# Designing an antibody Fv against toxin ParE1/3/4

The target is toxin ParE1/3/4 from Hyphomicrobiales, possibly a single domain of the protein. Its binding site spans a helical face, neighboring strands and an acidic C-terminal tail.

Target sequence: MTHRVLFSPQANIDLRELYLYIAADAGRARAIAYLERIEIYCRGFANFPERGMKRDDLWPGLRVVGFERRVTIAFHFDTDTVTFDRILYGGRDLPNQVEQD

Starting Fv: VH: EVQLLESGGGLVQPGGSLRLSCAASGFEFLLFQMSWVRQAPGKGLEWVSSISILGVITYYADSVKGRFTISRDNSKNTLYLQMNSLRAEDTAVYYCARTNFGYPRLSYGFDVWGQGTTVTVSS VL: QAVLTQPASLSASPGASASLTCTLRSGISVGRRSIYWYQQKPGSPPQYLLRYLSESNKQQGSGVPSRFSGSKDASANAGILLISGLQSEDEADYYCMISRSGEYVFGGGTKLTVL

This is the structural model for those sequences.
Amino acid sequence: MTHRVLFSPQANIDLRELYLYIAADAGRARAIAYLERIEIYCRGFANFPERGMKRDDLWPGLRVVGFERRVTIAFHFDTDTVTFDRILYGGRDLPNQVEQD
Amino acid sequence: EVQLLESGGGLVQPGGSLRLSCAASGFEFLLFQMSWVRQAPGKGLEWVSSISILGVITYYADSVKGRFTISRDNSKNTLYLQMNSLRAEDTAVYYCARTNFGYPRLSYGFDVWGQGTTVTVSS
Amino acid sequence: QAVLTQPASLSASPGASASLTCTLRSGISVGRRSIYWYQQKPGSPPQYLLRYLSESNKQQGSGVPSRFSGSKDASANAGILLISGLQSEDEADYYCMISRSGEYVFGGGTKLTVL
């Protein structure tokens, strides 16, 4: 029923990079508010992770969803966890492979 | 310089409560996941809890789930652990630890630790 | 069964090498999993030493001498911390750790005596 929400190491790096990008462009307060909305959105996957477009062509079980038409969120889930693999701003492409560490 | 300083430990009776604090300095606090790790006297390390960079997502060891609450105030560069319904087995030194993530796709584990604050749960 | 098993103690001579093992429980493979190592001296907090996933994916902690290195023994399902050229200041407790489903699990620790 409820899935534990996890961020991969790369997703945490993506969030850090996104913070730095927005903070440089629009200020610290705007960056913090935007990242808070992303984390809240991700937390919502705990109850219903079966969303977005399947991208099994990149990795078996991978799914992607757009956030506010600015961010692409790549994730996968099993019976008790949902793991966010990438959080990419703008038109950045997904990598061909996602690590599970 | 990067520093973590814990406070709020002390002597408390079983069933009591304590709130631990960890003051962070020398780095951009909100860019890091933070954790509490404890060590009972003469024993090994036990991870207690972790919190995401914006504080929205929290993780707990089974031994403390429902009794402890991790939180952070990014405006004060401070990590907290609210400990309720304390038991004798919660007696330990409590360390604040920073989780670092490096490029590409790497975790550096707990790369910075505080000096710890001692919690004693005794009648 | 403990998730990570470490021998309680190990002794080695100055100048020699010590090989500290961290065995994962059956059902948890060492192969695709980072093993983290920490050193702790009496009265002090732990210090991060290194992480090992593979020879192409490893990381040495800041200021940690190169005589500390990680590896794995796949047949034993174990992570290994190798300390070469042992010095008296290497006498400490050593902990391995893994990340599992958003949680962190430490081994029981190995007390290394240099004598």
């Amino acid at each position: 029923m409820t899935h534990r929400v996890l961020f991969s190491p790369q997703a945490n790096i993506d969030l850090r990079e996104l913070y730095l990008y927005i903070a440089a462009d629009a200020g610290r307060a705007r960056a913090i508010a935007y990242l808070e909305r992303i984390e809240i959105y991700c937390r919502g996957f705990a109850n219903f992770p079966e969303r977005g477009m399947k991208r099994d062509d990149l990795w078996p079980g991978l799914r992607v969803v757009g956030f506010e038409r600015r961010v692409t969120i790549a994730f996968h889930f099993d019976t008790d966890t949902v793991t966010f693999d990438r959080i990419l701003y703008g038109g950045r492409d997904l990598p061909n492979q996602v690590e599970q560490d | 310089e990067v520093q973590l300083l814990e406070s709020g430990g002390g002597l408390v009776q079983p069933g009591g409560s304590l709130r631990l604090s960890c003051a962070a300095s020398g780095f951009e606090f909100l860019l890091f996941q933070m954790s509490w790790v404890r060590q009972a006297p003469g024993k090994g390390l036990e991870w207690v809890s972790s919190i995401s960079i914006l504080g929205v997502i929290t993780y707990y060891a089974d031994s403390v789930k429902g009794r402890f609450t991790i939180s952070r105030d990014n405006s004060k560069n401070t990590l907290y652990l609210q400990m309720n319904s304390l038991r004798a087995e919660d007696t330990a030194v409590y360390y604040c630890a920073r989780t670092n993530f490096g490029y590409p796709r790497l975790s550096y584990g707990f790369d910075v630790w505080g000096q710890g604050t001692t919690v004693t749960v005794s009648s | 069964q403990a998730v990570l098993t470490q021998p309680a103690s190990l002794s080695a001579s100055p100048g020699a090498s010590a090989s500290l093992t961290c065995t994962l429980r059956s059902g948890i493979s060492v192969g695709r999993r980072s093993i983290y190592w920490y050193q702790q001296k009496p009265g002090s907090p732990p210090q991060y030493l290194l992480r090992y996933l593979s020879e192409s994916n490893k990381q040495q902690g800041s200021g940690v001498p190169s005589r500390f290195s990680g590896s794995k023994d796949a047949s034993a399902n174990a992570g290994i911390l190798l300390i070469s050229g042992l010095q008296s200041e290497d006498e400490a407790d050593y902990y391995c750790m893994i990340s599992r489903s958003g949680e962190y699990v430490f081994g029981g620790g190995t007390k290394l005596t240099v004598l």

All structures and outcomes here are computed rather than measured, so read every effect on binding as a prediction. Numbering is sequential along each chain. H: and L: mark the binder's heavy and light chains, and unprefixed residues belong to the target.

## CDR-H3 and the surrounding loops

The first design swaps H:leucine 54 to tyrosine, H:arginine 105 to tyrosine, H:leucine 106 to aspartate and L:tyrosine 36 to valine. H:Leu54 lies against helical Leu35, Glu36 and Glu39, H:Arg105 pairs with Glu99, and the other two graze the target. The design ranks worse than the start. H:Tyr54 keeps its neighbors, but the Glu99 salt bridge and H:Asn100's hydrogen bond to Arg16 disappear, possibly contributing to the decline.

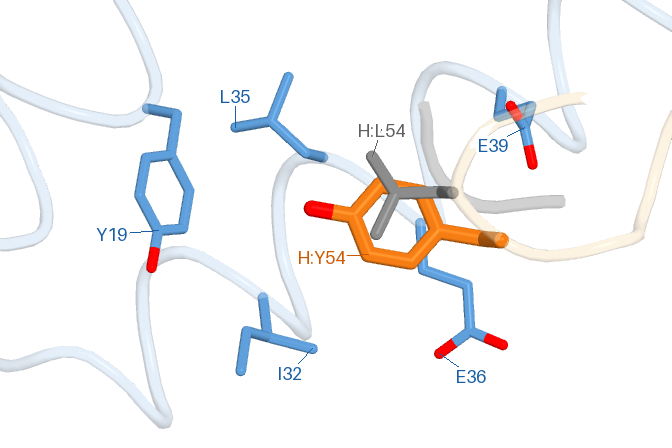
H:leucine 54 to tyrosine near Leu35, Glu36 and Glu39, with the old side chain gray, the new one orange and target residues blue. Throughout, dashed lines are the polar contacts of just the one model drawn; the discussion ignores those that don't recur across predictions.

Again from the start come H:phenylalanine 101 to tyrosine, H:arginine 105 to glutamine, L:serine 101 to glycine and L:glycine 102 to arginine. H:Phe101 covers Pro9, Asn12 and Ile13, H:Arg105 meets Gln10 and Glu99, and the light-chain pair sits by Arg4 and Leu6. Predicted binding is far weaker. No reliable pose emerges, so contacts cannot identify the cause.

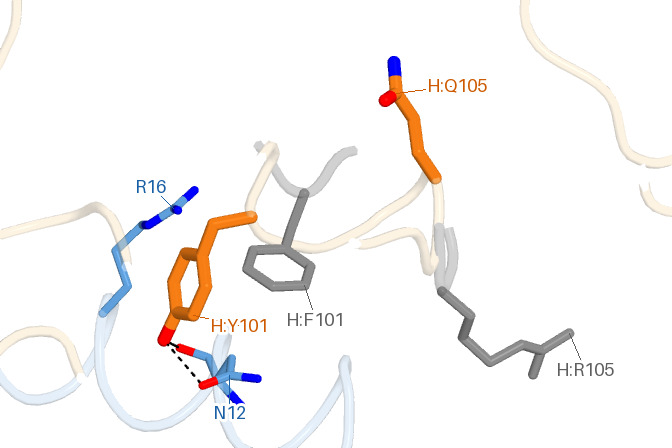
H:phenylalanine 101 to tyrosine and H:arginine 105 to glutamine with Asn12 and Arg16, the old binder overlaid on the new pose.

Within CDR-H3, one design combines H:phenylalanine 101 to leucine, H:glycine 102 to phenylalanine, H:proline 104 to alanine and H:arginine 105 to leucine. Between the two larger original residues, H:Gly102 brushes Ile13 and H:Pro104 brushes Gln10. This set underperforms in silico. H:Phe102 reaches Arg16, but H:Leu101 retains only Asn12 and the other two positions disengage, suggesting that the losses outweigh the gain.

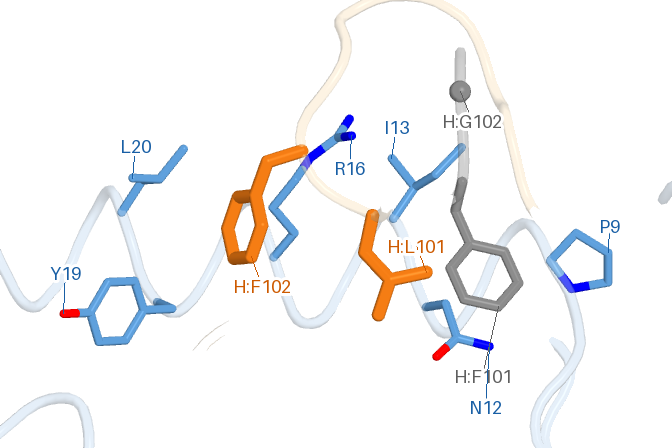
H:phenylalanine 101 to leucine and H:glycine 102 to phenylalanine near Pro9, Asn12, Ile13 and Arg16.

## CDR-H2 and the strand surface

In CDR-H2, H:isoleucine 53 to phenylalanine accompanies H:isoleucine 57 to asparagine. H:Ile53 rests on Leu15, and H:Ile57 on Val5, Phe7 and Arg43. The pair ranks far worse, and its placement is uncertain. A ring may crowd Leu15, or polar asparagine may suit the hydrophobic strand patch poorly.

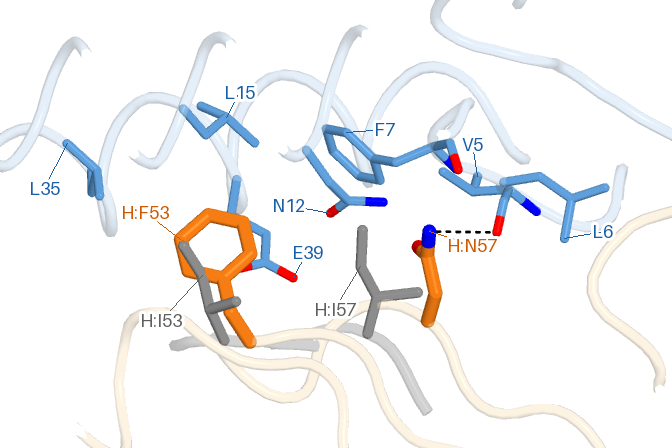
H:isoleucine 57 to asparagine and H:isoleucine 53 to phenylalanine near Val5, Phe7 and Leu15.

Next are H:glutamate 28 to tyrosine, H:tyrosine 59 to tryptophan, L:asparagine 57 to histidine and L:serine 101 to tryptophan. The originals respectively pair with Arg28, hydrogen-bond to Val5's backbone, skim Glu99 and make a backbone hydrogen bond to Arg4. Together the swaps are predicted to be harmless, and the start remains the current lead. H:Trp59 preserves the Val5 bond, H:Tyr28 trades Arg28 for Tyr19, and L:Trp101 spreads across Phe7, Ser8, Pro9, Thr83 and Asp101. The added packing may merely offset the lost salt bridge.

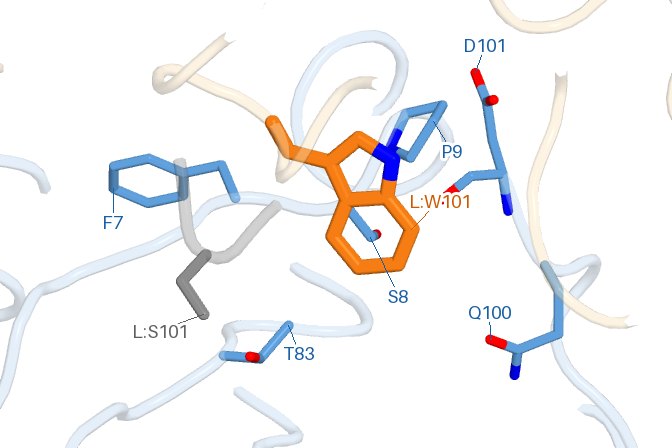
L:serine 101 to tryptophan with Phe7, Pro9, Thr83 and Asp101, the old binder overlaid on the new pose.

Another design carries H:serine 52 to threonine, H:isoleucine 53 to asparagine, H:isoleucine 57 to tyrosine and L:serine 101 to phenylalanine. The serines hydrogen-bond to Glu39 and Arg4, while the isoleucines cover Leu15 and the strand patch. It underperforms badly in silico, with no dependable pose. Both designs replacing the two isoleucines together fare poorly, hinting that at least one supplies important packing.

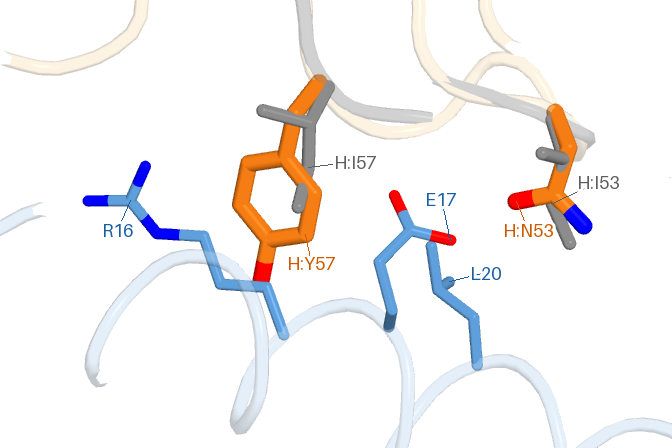
H:isoleucine 57 to tyrosine and H:isoleucine 53 to asparagine with Arg16, Glu17 and Leu20, the old binder overlaid on the new pose.

## The helical face and the light-chain edge

H:leucine 30 to isoleucine is paired with L:glutamate 103 to aspartate. H:Leu30 sits on Tyr19 and Ile32, and L:Glu103 forms a salt bridge with Arg4. This design ranks better and becomes the current lead. Those interactions persist, while H:Leu54 gains Ile32 and H:Leu106 settles against Pro9 and Gln10. Similar chemistry in a different shape may seat the loops better. H:Asn100 loses its Arg16 bond here too, so that bond looks dispensable.

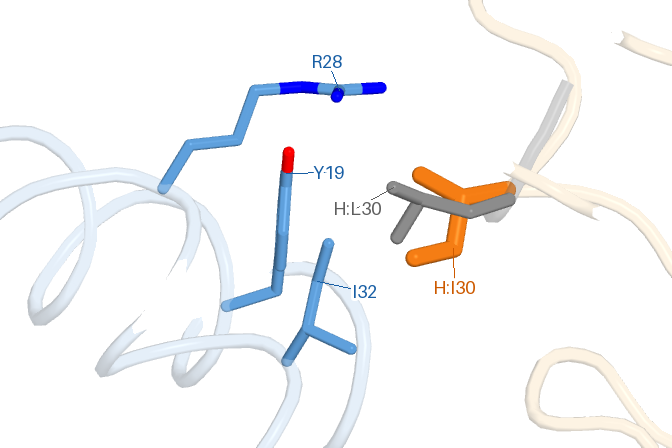
H:leucine 30 to isoleucine beside Tyr19, Arg28 and Ile32.

Onto that background go H:isoleucine 53 to lysine, H:leucine 54 to alanine, L:serine 34 to lysine and L:tyrosine 36 to histidine. H:Ile53 touches Leu15, H:Leu54 touches Ile32, Leu35, Glu36 and Glu39, and neither light-chain residue now holds a stable contact. The result is predicted to bind more tightly, and all four swaps enter the current lead.

H:Lys53 keeps Leu15, hydrogen-bonds to Asn12 and adds a backbone bond to Glu39. Lysine's hydrocarbon stem and polar tip plausibly suit this mixed surface. H:Ala54 retains all of leucine's partners except Ile32, L:Lys34 forms a salt bridge with Asp101, and L:His36 stays unengaged. No single swap can be credited.

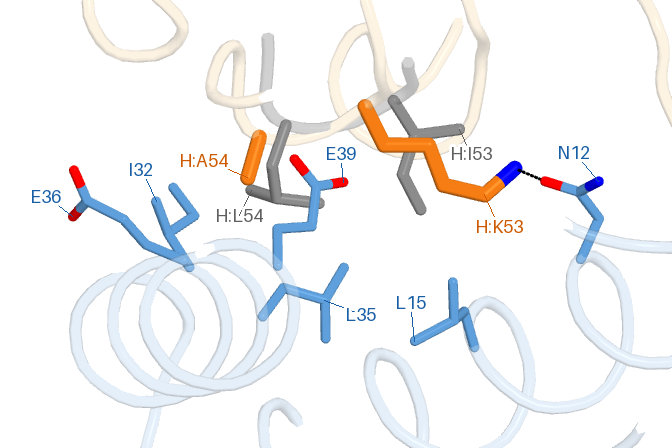
H:leucine 54 to alanine and H:isoleucine 53 to lysine near Asn12, Leu15, Leu35 and Glu39.

The following design takes H:alanine 54 to tyrosine and H:leucine 106 to glutamate. The alanine sits against the helix, and the leucine now leans on Glu99. It ranks far worse than the current lead. H:Tyr54 reaches Ile32, but H:Lys53 loses Leu15, H:Ile30 loses Leu35 and H:Glu106 disengages. The ring may displace neighboring loops, and Glu99 may repel the new acid.

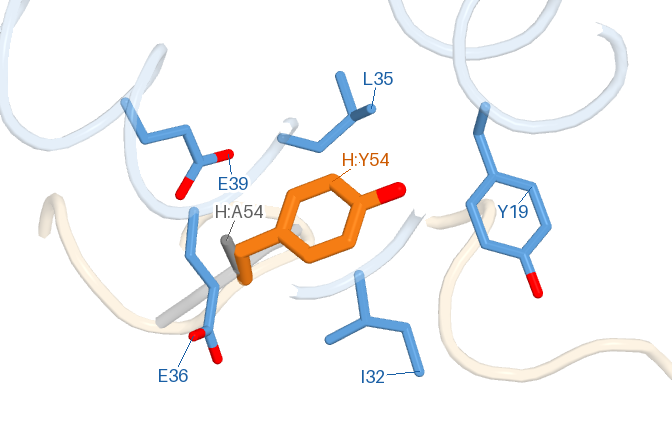
H:alanine 54 to tyrosine near Ile32, Leu35, Glu36 and Glu39.

H:alanine 54 to lysine then joins H:tyrosine 59 to valine, H:glycine 102 to leucine and L:asparagine 57 to histidine. These positions supply helix packing, the Val5 hydrogen bond and faint contacts with Ile13 and Glu99. The combination is predicted to be very harmful and yields no trustworthy pose. Crowding at the helix is one possible cause, and valine's lack of a side-chain hydrogen-bond donor is another.

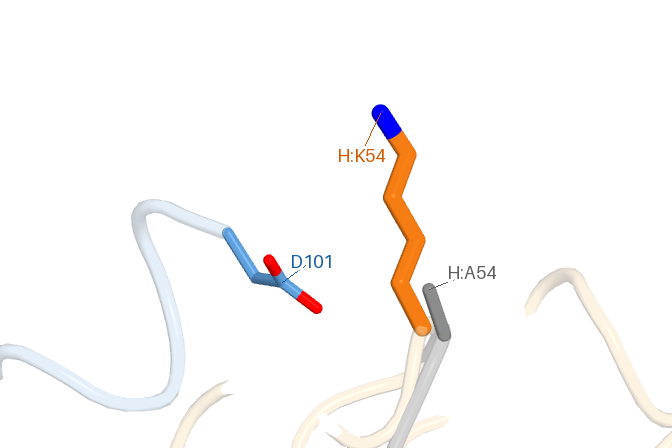
H:alanine 54 to lysine with Asp101, the old binder overlaid on the new pose.

## The CDR3 loops and their neighbors

Still from the same lead, H:tyrosine 103 to arginine and H:leucine 106 to asparagine replace residues resting on Arg16 and Glu99. The ranking is essentially unchanged. H:Arg103 contacts Ile13 and forms a salt bridge with Glu17, perhaps balancing the packing given up.

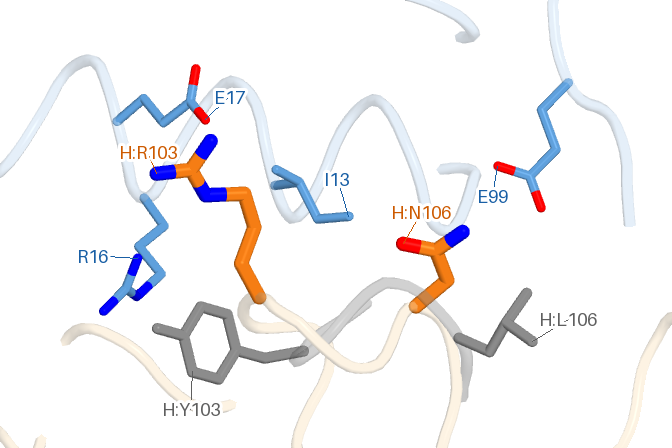
H:tyrosine 103 to arginine and H:leucine 106 to asparagine near Ile13, Arg16, Glu17 and Glu99.

H:tyrosine 103 to arginine is also combined with H:phenylalanine 101 to leucine, altering the contacts with Arg16 and Asn12. The design performs on par with the current lead in silico. H:Leu101 has no lasting contact and H:Arg103 only grazes Ile13, so the Glu17 bridge does not recur. New packing by H:Pro104 on Ile13 and H:Tyr108 on Pro9 may compensate.

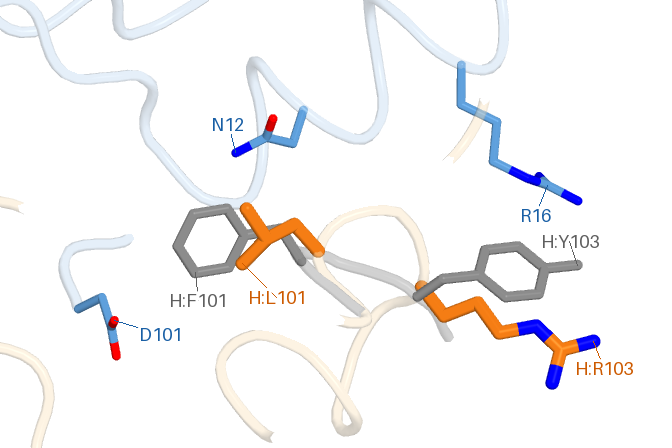
H:phenylalanine 101 to leucine and H:tyrosine 103 to arginine with Asn12, Arg16 and Asp101.

Another pairing puts H:tyrosine 103 to arginine with L:serine 101 to arginine, at positions facing Arg16 and Arg4. Predicted binding stays about level. L:Arg101 keeps the backbone bond to Arg4, pairs with Asp80 and touches Thr81, while H:Arg103 again just skims Ile13. The cost of stripping water from the charges may cancel the new bridge's benefit.

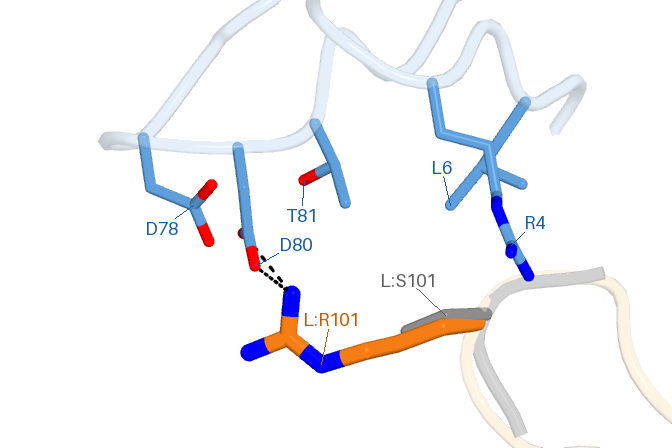
L:serine 101 to arginine near Arg4, Asp80 and Thr81.

A further design swaps H:alanine 54 to tyrosine, H:tyrosine 59 to aspartate, H:serine 107 to methionine and L:asparagine 57 to arginine. The first two originals engage the helix and Val5, and the others lightly touch Asp101 and Glu99. It ranks far worse and cannot be placed with confidence. Every design with tyrosine at H:54 underperforms, which suggests a poor fit, although that swap never appears alone.

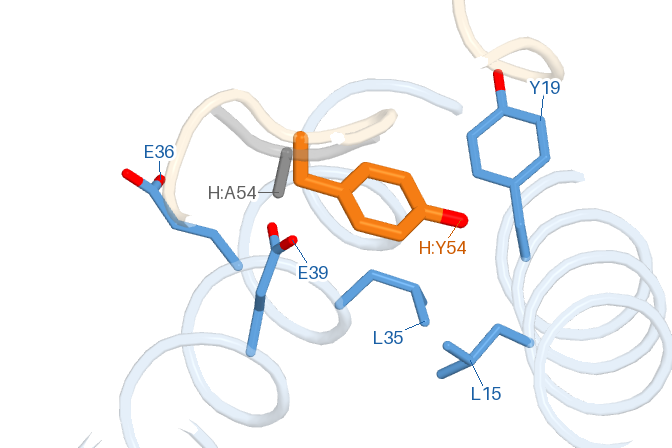
H:alanine 54 to tyrosine with Leu15, Tyr19, Leu35 and Glu39.

H:proline 104 to arginine comes with L:serine 101 to arginine. The proline brushes Ile13, and the serine's backbone bonds to Arg4. The pair is predicted to be harmless, and the current lead stands. H:Arg104 finds no stable partner, while the Asp80 bridge returns, again without evident benefit.

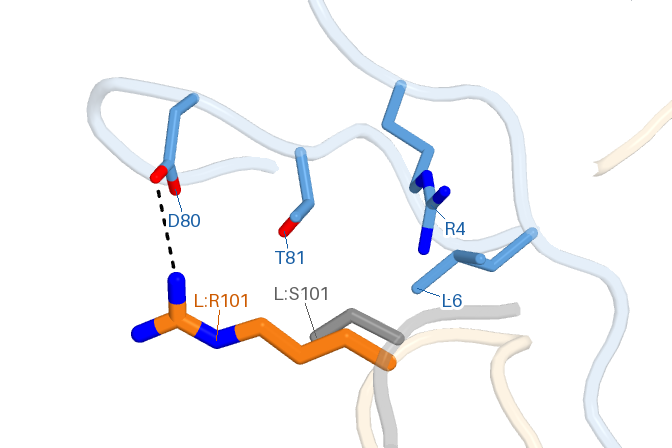
L:serine 101 to arginine near Arg4, Leu6, Asp80 and Thr81.

## The whole interface

The best design overall carries H:Ile30, H:Lys53, H:Ala54, L:Lys34, L:His36 and L:Asp103. It ranks far better than the start, with a confidently modeled interface.

Final Fv: VH: EVQLLESGGGLVQPGGSLRLSCAASGFEFILFQMSWVRQAPGKGLEWVSSISKAGVITYYADSVKGRFTISRDNSKNTLYLQMNSLRAEDTAVYYCARTNFGYPRLSYGFDVWGQGTTVTVSS VL: QAVLTQPASLSASPGASASLTCTLRSGISVGRRKIHWYQQKPGSPPQYLLRYLSESNKQQGSGVPSRFSGSKDASANAGILLISGLQSEDEADYYCMISRSGDYVFGGGTKLTVL

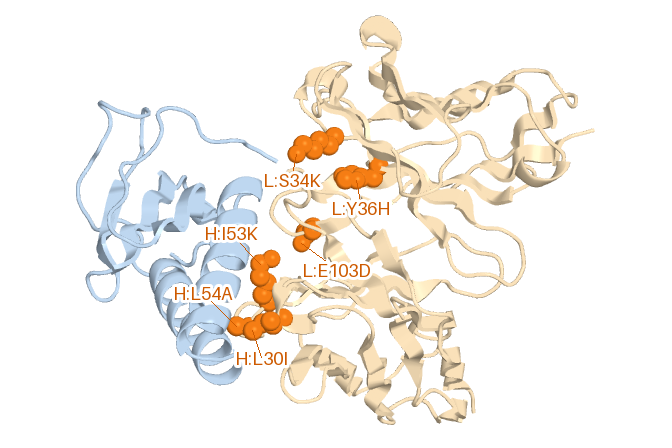
The final complex, with the target pale blue, the binder pale orange and side chains differing from the start as orange spheres.

The predictions favor an interface centered on CDR-H1 and CDR-H2, though all swaps come in groups and individual preferences are inferred. On the helices, they favor aliphatic H:Ile30 and H:Leu31 against Tyr19, a long, polar-tipped H:Lys53 spanning Leu15 and Asn12, and hydrogen bonds to Glu39 from H:Ser52 and the CDR-H2 backbone. On the strands, they favor hydrophobic H:Ile57 over Val5 and Phe7 and an aromatic hydrogen-bond donor at H:59. Complementary charges complete the site: H:Glu28 with Arg28, L:Asp103 with Arg4 and L:Lys34 with Asp101.

The models argue against tyrosine or lysine at H:54, valine or aspartate at H:59, acids at H:106 and replacing H:Ile57. The CDR3 loops tolerate some paired swaps, but extra arginines there bring no predicted gain, and broader rewrites rank worse.